The target was a bacterial thioredoxin family protein, with this sequence: MQFIVYTKKGDAMTMAIVGQIRSLLSGKGLTAQVQLVDDPNLLAMNGIESTPTVVLDGMPICQGYIPSRTELERAVDRQIKALASRDHDKEESSSLYGQNRRR

The starting binder was a nanobody, numbered sequentially along its chain: QVQLVESGGGLVQAGGSLRLSCAASGSTSNILYMGWYRQAPGKQRELVAVIASDGATNYADSVEGRSTISSDNAKNTVYLQLSSLKPEDTAVYYCNADVFVSRRTGILDAYWGQGTQVTVSS

Folding the sequences together gives this model.
């Protein structure tokens, strides 16, 4: 699970966004990679027209505003369910697979 | 690698005050921000306050007006002053730092202290 926070260089609201992400992950006992992108060229290459934009595993959570805790939580819960379904499907199609396999 | 050590927790009466300290050591030059989180029994961990390396601050609504986060000029220690404490402030308080693994990629790692108990009695 990976968050990308697209922001304007020097934007003071960046740490509030990252802090809320960390609060939510810690409260759920989850880990995720968090990546901060503030290079205008990278924003343009990724089609980011407004900041802040928060993306979870390639899906925008918010564009041009700071997400609420509820928006972050819904996105994370939805992604947890999607990953659980994906792992279930993979385990069924793989049958038995090594000592570190997911069943 | 960053190590975080909290201190200053304890038992306090409602309406009282406490000052929490968090000392950072190790590779501290890439810290984006440091902050305080808290977790009450049976609840999710929540943000309390954060301070960036440039001095910018942000506070949770639940503690705004009753808390102050500050940093030492050396930037290795942050403080959380809690005042007008209420029983609902009872929690384990955790220090956190988000640190750039690489400034080029913007990838951040989170580091956590062991936590310090704050207990507010009525």
């Amino acid at each position: 699970m990976q968050f990308i926070v697209y922001t304007k260089k020097g934007d003071a609201m960046t740490m509030a966004i990252v802090g809320q992400i960390r609060s939510l992950l810690s409260g759920k006992g989850l880990t995720a990679q968090v990546q901060l992108v503030d290079d205008p060229n990278l924003l343009a290459m990724n089609g980011i027209e407004s900041t802040p934009t928060v993306v979870l595993d390639g899906m925008p959570i918010c564009q041009g505003y700071i997400p609420s805790r509820t928006e972050l939580e819904r996105a994370v819960d939805r992604q947890i369910k999607a990953l659980a379904s994906r792992d279930h499907d993979k385990e069924e199609s793989s049958s038995l697979y090594g000592q570190n396999r997911r069943r | 690698q960053v190590q975080l050590v909290e201190s200053g927790g304890g038992l306090v009466q409602a309406g009282g005050s406490l000052r929490l300290s968090c000392a950072a050591s190790g590779s501290t030059s890439n810290i984006l921000y440091m902050g305080w989180y808290r977790q009450a029994p049976g609840k999710q961990r929540e943000l309390v306050a954060v301070i960036a390396s440039d001095g910018a601050t942000n506070y949770a609504d639940s503690v705004e007006g009753r808390s102050t986060i500050s940093s030492d000029n050396a930037k290795n220690t942050v403080y959380l002053q809690l005042s007008s404490l209420k029983p609902e402030d009872t929690a384990v308080y955790y220090c956190n730092a988000d640190v750039f693994v690489s400034r080029r990629t913007g990838i951040l790692d989170a580091y956590w202290g062991q936590g310090t108990q704050v207990t507010v009695s009525s």

All structures and binding effects described here were computed rather than measured.

## Round 1: A110E

The first mutation evaluated was A110E, and the resulting nanobody was predicted to bind more loosely than the reference, which was then the starting design. In the binder's CDR3 loop, A110 lay against R22, an arginine on a target helix. Glutamate kept that contact and added a salt bridge. Pairing opposite charges looks attractive, but R22 already had an acidic partner in the binder's D98. Another carboxylate may have cost more in lost hydration and repulsion than it returned. Alanine was retained.

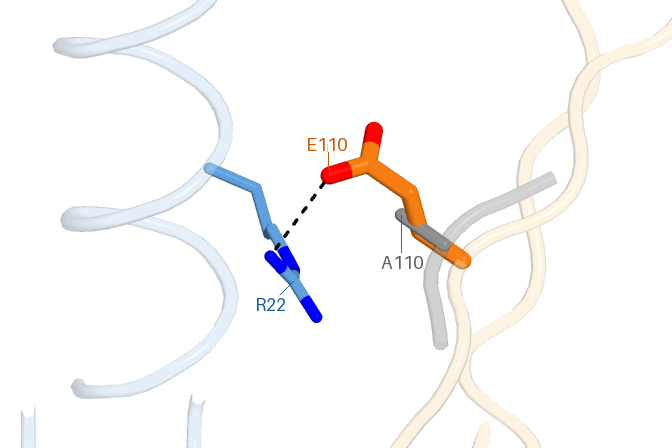
A110E beside target R22, with the old side chain in gray, the new one in orange and the target in blue. Each close-up shows one of several predicted models, with close polar atoms joined by dashes; a bond that most other predictions lack is treated as absent in the text.

## Round 2: D109Y

Relative to the reference, D109Y gave an equivalent binder in the prediction. Aspartate at this CDR3 position only grazed target R22, and the larger tyrosine did no more. The backbone of the binder's neighboring L108 lost its hydrogen bond to R22 without an evident penalty. Neither the charge nor the ring seemed to contribute much here, and the mutation was not adopted.

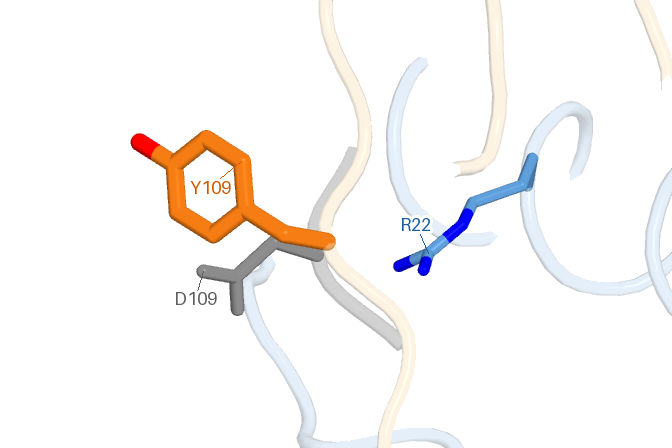
D109Y shown with target R22.

## Round 3: L108K

The L108K variant was expected to bind far less avidly than the reference. Leucine at this CDR3 position rested its side chain against target V18, while its backbone hydrogen-bonded to target R22 and to the backbone of target V34. With lysine, the complex could not be modelled reliably, so no new contacts could be assigned. A plausible explanation was that a positive charge suited neither the nonpolar V18 nor the positive R22. Leucine stayed.

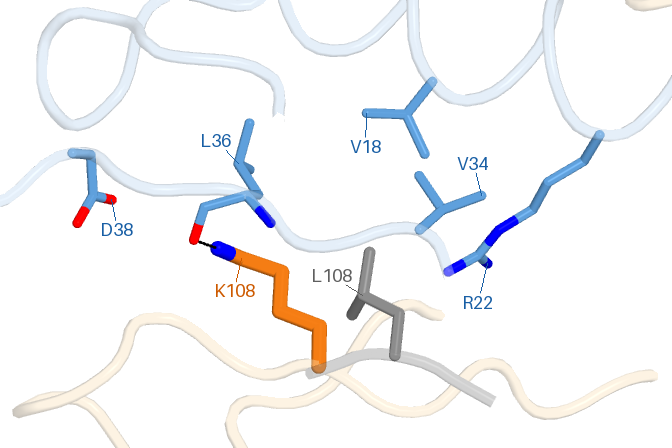
L108K shown with target V18, R22, V34, L36 and D38.

## Round 4: D98R

When D98R was tried, modelled binding dropped sharply. The binder's D98, in CDR3, had lain against target R22 and formed a salt bridge with it. The arginine variant yielded no dependable binding arrangement. Reversing the charge would have turned an attraction into a repulsion and added bulk, which probably accounted for the result. The mutation was discarded.

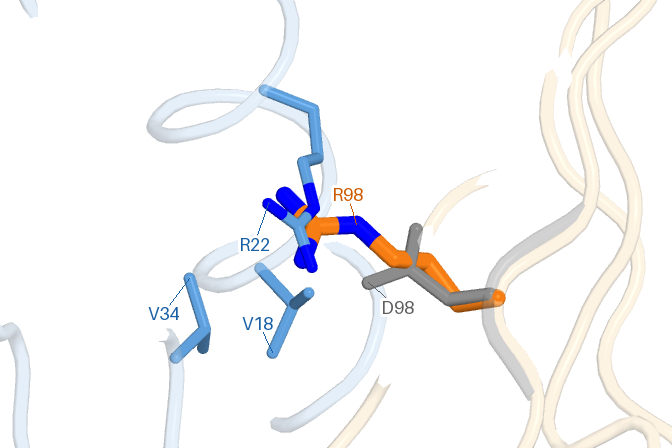
D98R, with the variant laid onto the earlier design's pose, near target V18, R22 and V34.

## Round 5: D109G

In the computational screen, D109G was predicted to weaken binding. Like aspartate, glycine made only marginal contact with target R22. Elsewhere, the binder's framework residue Y37 lost its packing against target G19, and the L108 backbone lost its hydrogen bond to R22. That bond had also disappeared with the tolerated D109Y, so its loss alone was a poor explanation. Glycine allows more backbone freedom than either aspartate or tyrosine and may have loosened the loop. The reference was unchanged.

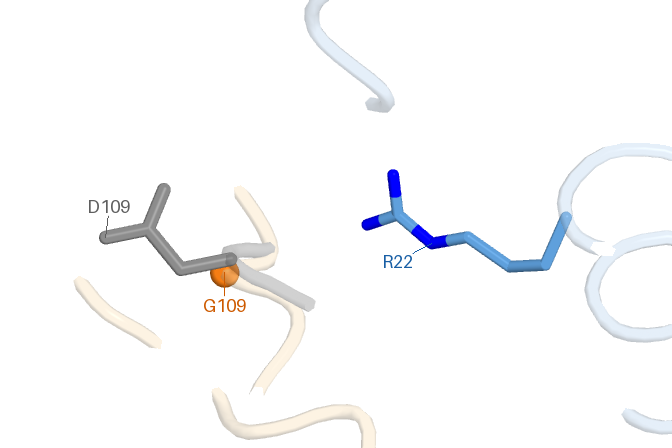
D109G shown with target R22.

## Round 6: D98E

Next came D98E, which produced a nanobody predicted to bind more tightly than the reference. Glutamate preserved the packing and salt bridge that aspartate had made with target R22, and it also reached target V18. Its extra methylene group apparently supplied nonpolar contact while keeping the carboxylate within range of the arginine. D98E was carried forward as the new reference.

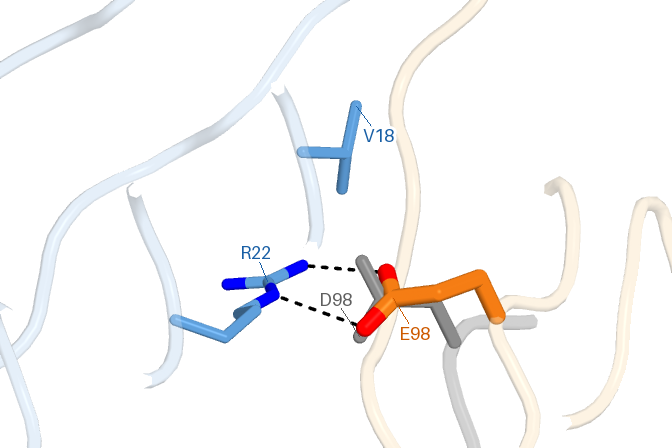
D98E shown with target V18 and R22.

## Round 7: E98Q

Compared with the new reference, E98Q made a much poorer binder in the calculation. Glutamine still lay against target V18 and R22, but the salt bridge became an ordinary hydrogen bond. The binder's Y37 also lost contact with R22, and its L108 with target L36. Because glutamine is nearly the same shape as glutamate, this comparison pointed to negative charge as the key property at position 98, in agreement with D98R. Glutamate was kept.

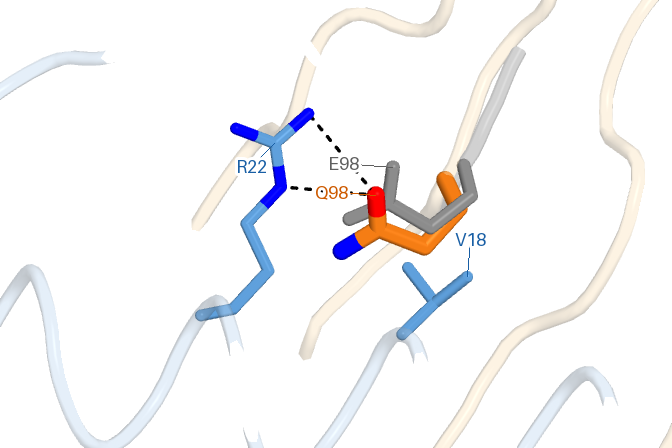
E98Q shown with target V18 and R22.

## Round 8: T28I

The T28I variant was predicted to bind about as well as the reference. Neither threonine nor isoleucine at this CDR1 position touched the target consistently. With no partner surface, the added hydrophobicity presumably had nothing to contribute, and threonine remained.

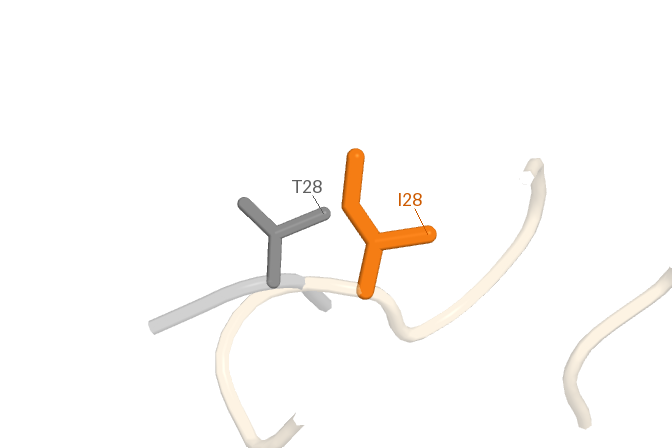
T28I, with no target residue close enough to be drawn.

## Round 9: I107L

With I107L, modelled binding held steady. Isoleucine at this CDR3 position lay across Q33 and Q35 on a target strand, whereas leucine contacted only Q33. Shifting the branch point of the side chain thus gave up the Q35 contact at no apparent cost, suggesting that a precise fit mattered little here. The reference kept isoleucine.

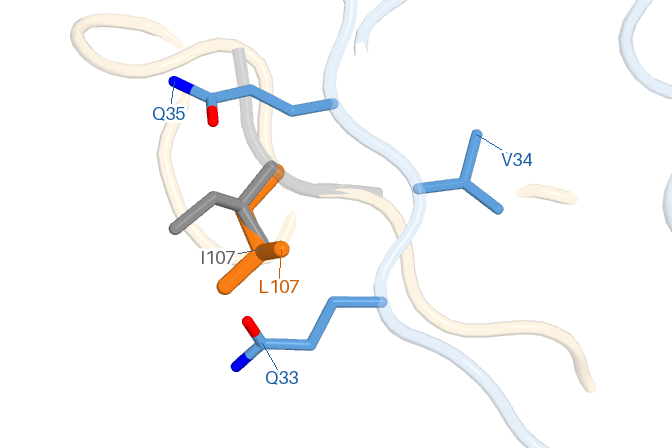
I107L shown with target Q33, V34 and Q35.

## Round 10: D54H

D54H was predicted to leave binding essentially unchanged. In these models, neither aspartate nor histidine at this CDR2 position made a persistent contact with the target. That probably explained why exchanging an acid for an imidazole ring had so little effect. The mutation was not carried forward.

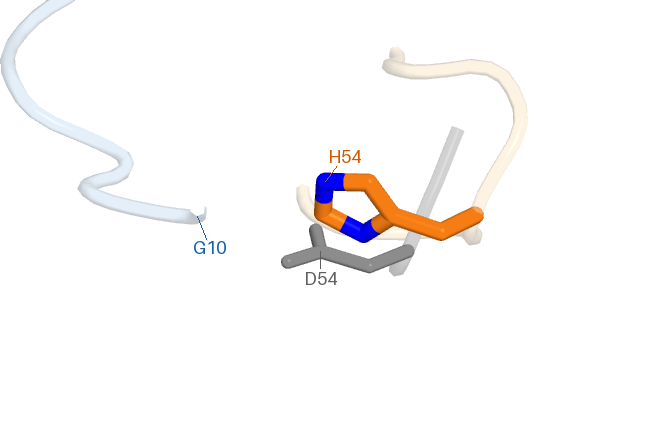
D54H shown with target G10.

## Round 11: N58W

Evaluation of N58W gave a tighter predicted binder than the reference. Asparagine at this CDR2 position only brushed A12, M13 and A16 on a target helix, whereas tryptophan settled against M13 and A16. Methionine and alanine present a nonpolar surface, which the broad indole ring could presumably cover better than a short, polar amide. N58W joined D98E in the reference.

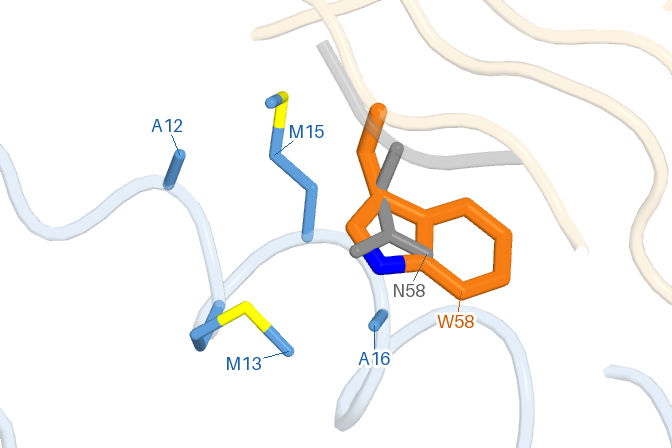
N58W shown with target A12, M13, M15 and A16.

## Round 12: F100Y

Relative to that reference, F100Y yielded a binder of similar predicted strength. The CDR3 phenylalanine had no consistent target contact in this background, and tyrosine just skimmed target L36. Meanwhile the binder's L47, A52 and L108 lost their packing against target G19, M15 and V18, respectively. The contacts did not explain why these losses went unpenalized. Phenylalanine was retained.

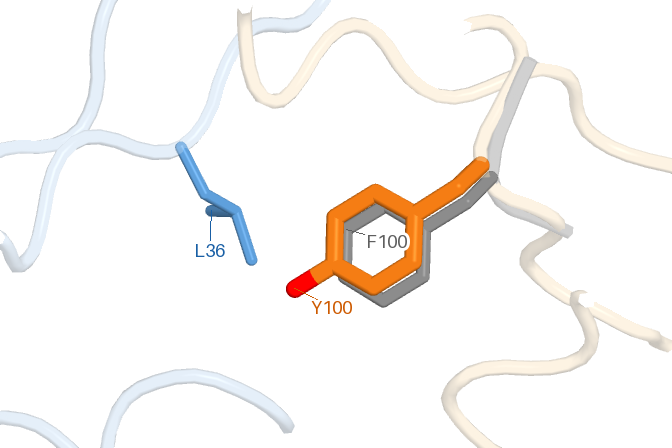
F100Y shown with target L36.

## Round 13: Y33A

The Y33A variant was expected to bind more avidly than the reference. Tyrosine at this CDR1 position had contacted target M15 and V18, while alanine reached only M15. Around it, however, the binder's L32 gained contact with target M15, its L47 with target Q20 and its V50 with target A16, although its A52 lost contact with M15.

The bulky ring may have been holding the surfaces apart, so that removing it let neighboring residues settle against the target helix. A residue that touches the target is not necessarily the best occupant of its position. Y33A was added to the reference.

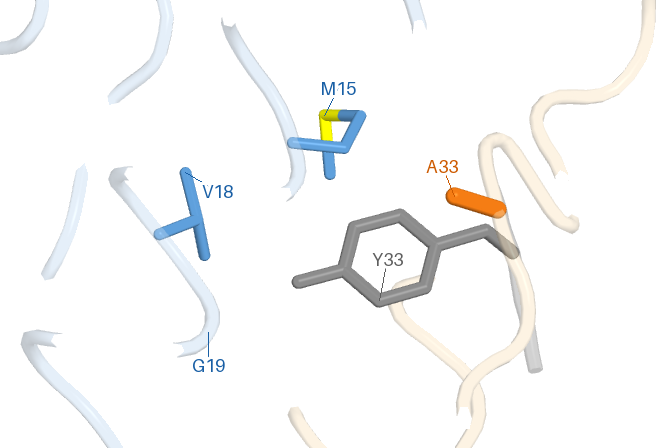
Y33A shown with target M15, V18 and G19.

## Round 14: F100Y with A33 in place

F100Y was tried on the updated reference, and computed binding stayed level. This time phenylalanine did rest against target L36, while tyrosine touched it only lightly. The binder's Y37 also lost contact with target S23. The added hydroxyl found no hydrogen-bonding partner on the target and seemed to offer no advantage in either background, so phenylalanine stayed.

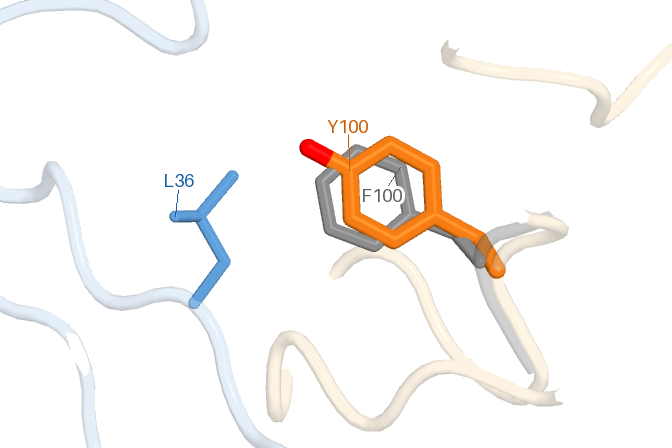
F100Y in the A33 background, shown with target L36.

## Round 15: G106W

The screen predicted that G106W would weaken binding. This CDR3 glycine formed a backbone-to-backbone hydrogen bond with target L36. Tryptophan preserved the bond and added side-chain contact with L36, while the binder's Y37 lost contact with target S23. The same loss had been tolerated in round 14, so the contacts did not readily explain the decline. The loop may have needed a conformation that glycine adopts more easily than a bulky residue. Glycine was kept.

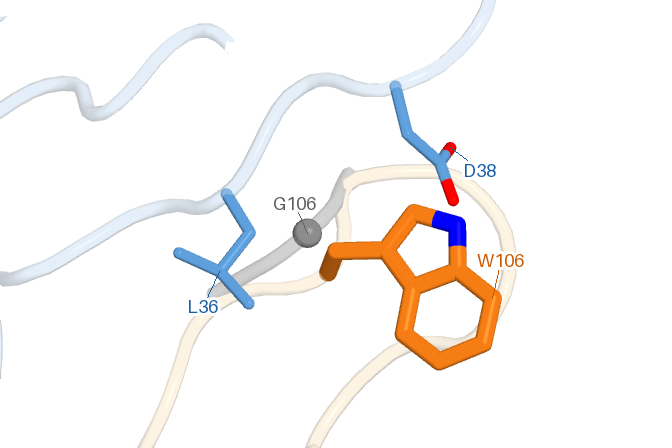
G106W shown with target L36 and D38.

## Round 16: I107S

The mutation I107S gave a nanobody predicted to bind about as tightly as the reference. Serine gave up isoleucine's packing against target Q33 and Q35 and merely grazed target V34 and Q35. The binder's W58 picked up contact with target M13, and its Y37 lost contact with target S23. Together with I107L, this suggested that side-chain packing at position 107 contributed little. The reference remained as it was.

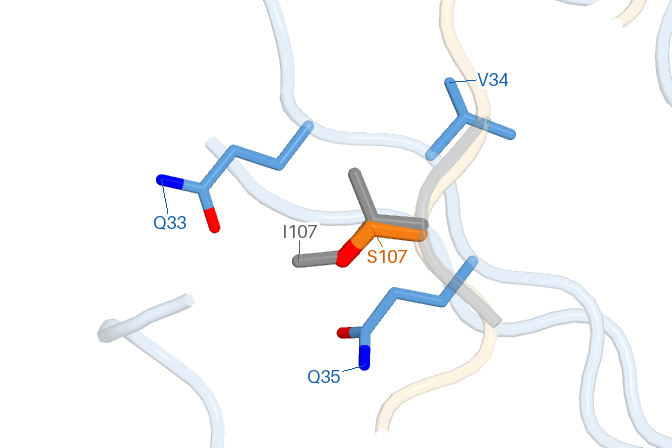
I107S shown with target Q33, V34 and Q35.

## Round 17: E98W

Relative to the reference, E98W made a far poorer predicted binder. Glutamate by now contacted target M15, V18 and R22 and maintained its salt bridge. Tryptophan lay against target M15, V18 and G19 but no longer engaged R22. The binder's Y37 lost contact with target R22 and S23, and its L47 with target Q20, while its V50 gained contact with target A12. Nonpolar packing evidently could not replace the charge pair, and glutamate was retained.

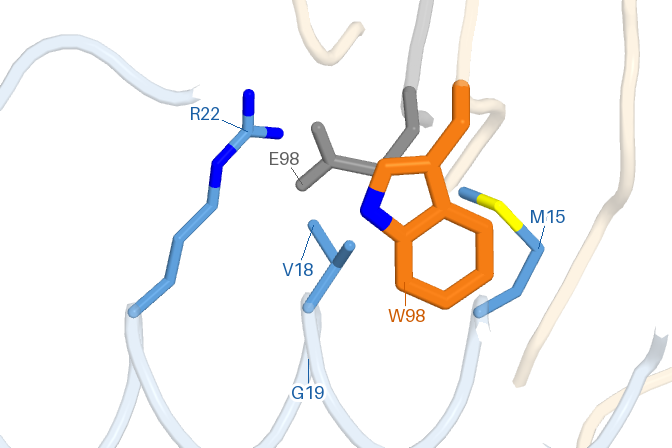
E98W shown with target M15, V18, G19 and R22.

## The final design

The best design combined Y33A, N58W and D98E. It had a confidently modelled interface and was predicted to bind far better than the starting nanobody.

Final sequence: QVQLVESGGGLVQAGGSLRLSCAASGSTSNILAMGWYRQAPGKQRELVAVIASDGATWYADSVEGRSTISSDNAKNTVYLQLSSLKPEDTAVYYCNAEVFVSRRTGILDAYWGQGTQVTVSS

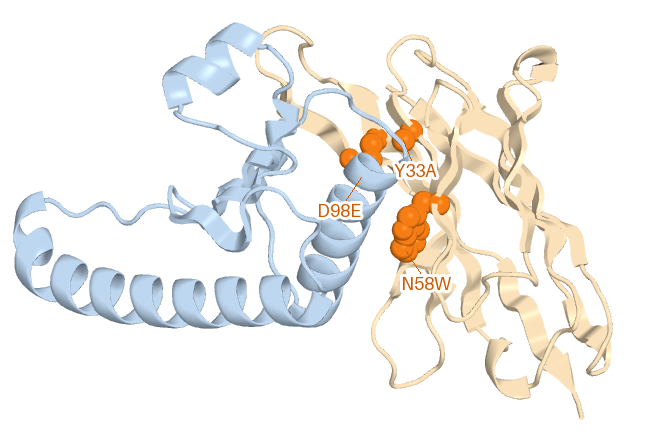
The final complex, with the target in pale blue, the binder in pale orange and the side chains that differ from the start as orange spheres.

## What the target favored

Above all, the predictions favored an acidic partner for target R22 at binder position 98. Glutamate, which also reached target M15 and V18, outperformed aspartate, while neutral or positive replacements carried large penalties. A further acid at binder position 110 did worse than alanine.

Along the target helix running through A12 to S23, the models favored nonpolar contact of the right size: a broad tryptophan at binder position 58 and a small alanine at 33. The binder's L32, Y37, L47 and V50 also lined this helix, although they were never varied.

At the target strand bearing V34 to L36, the modelled CDR3 attached through backbone hydrogen bonds from T105, G106 and L108. The predictions favored keeping glycine at 106 and leucine at 108, whose side chain met target V18 and L36. They argued against bulk at 106, positive charge at 108 and glycine at 109. The substitutions tried at binder positions 28, 54, 100 and 107 made little predicted difference, even though D54 formed a salt bridge with target K9 in the final model.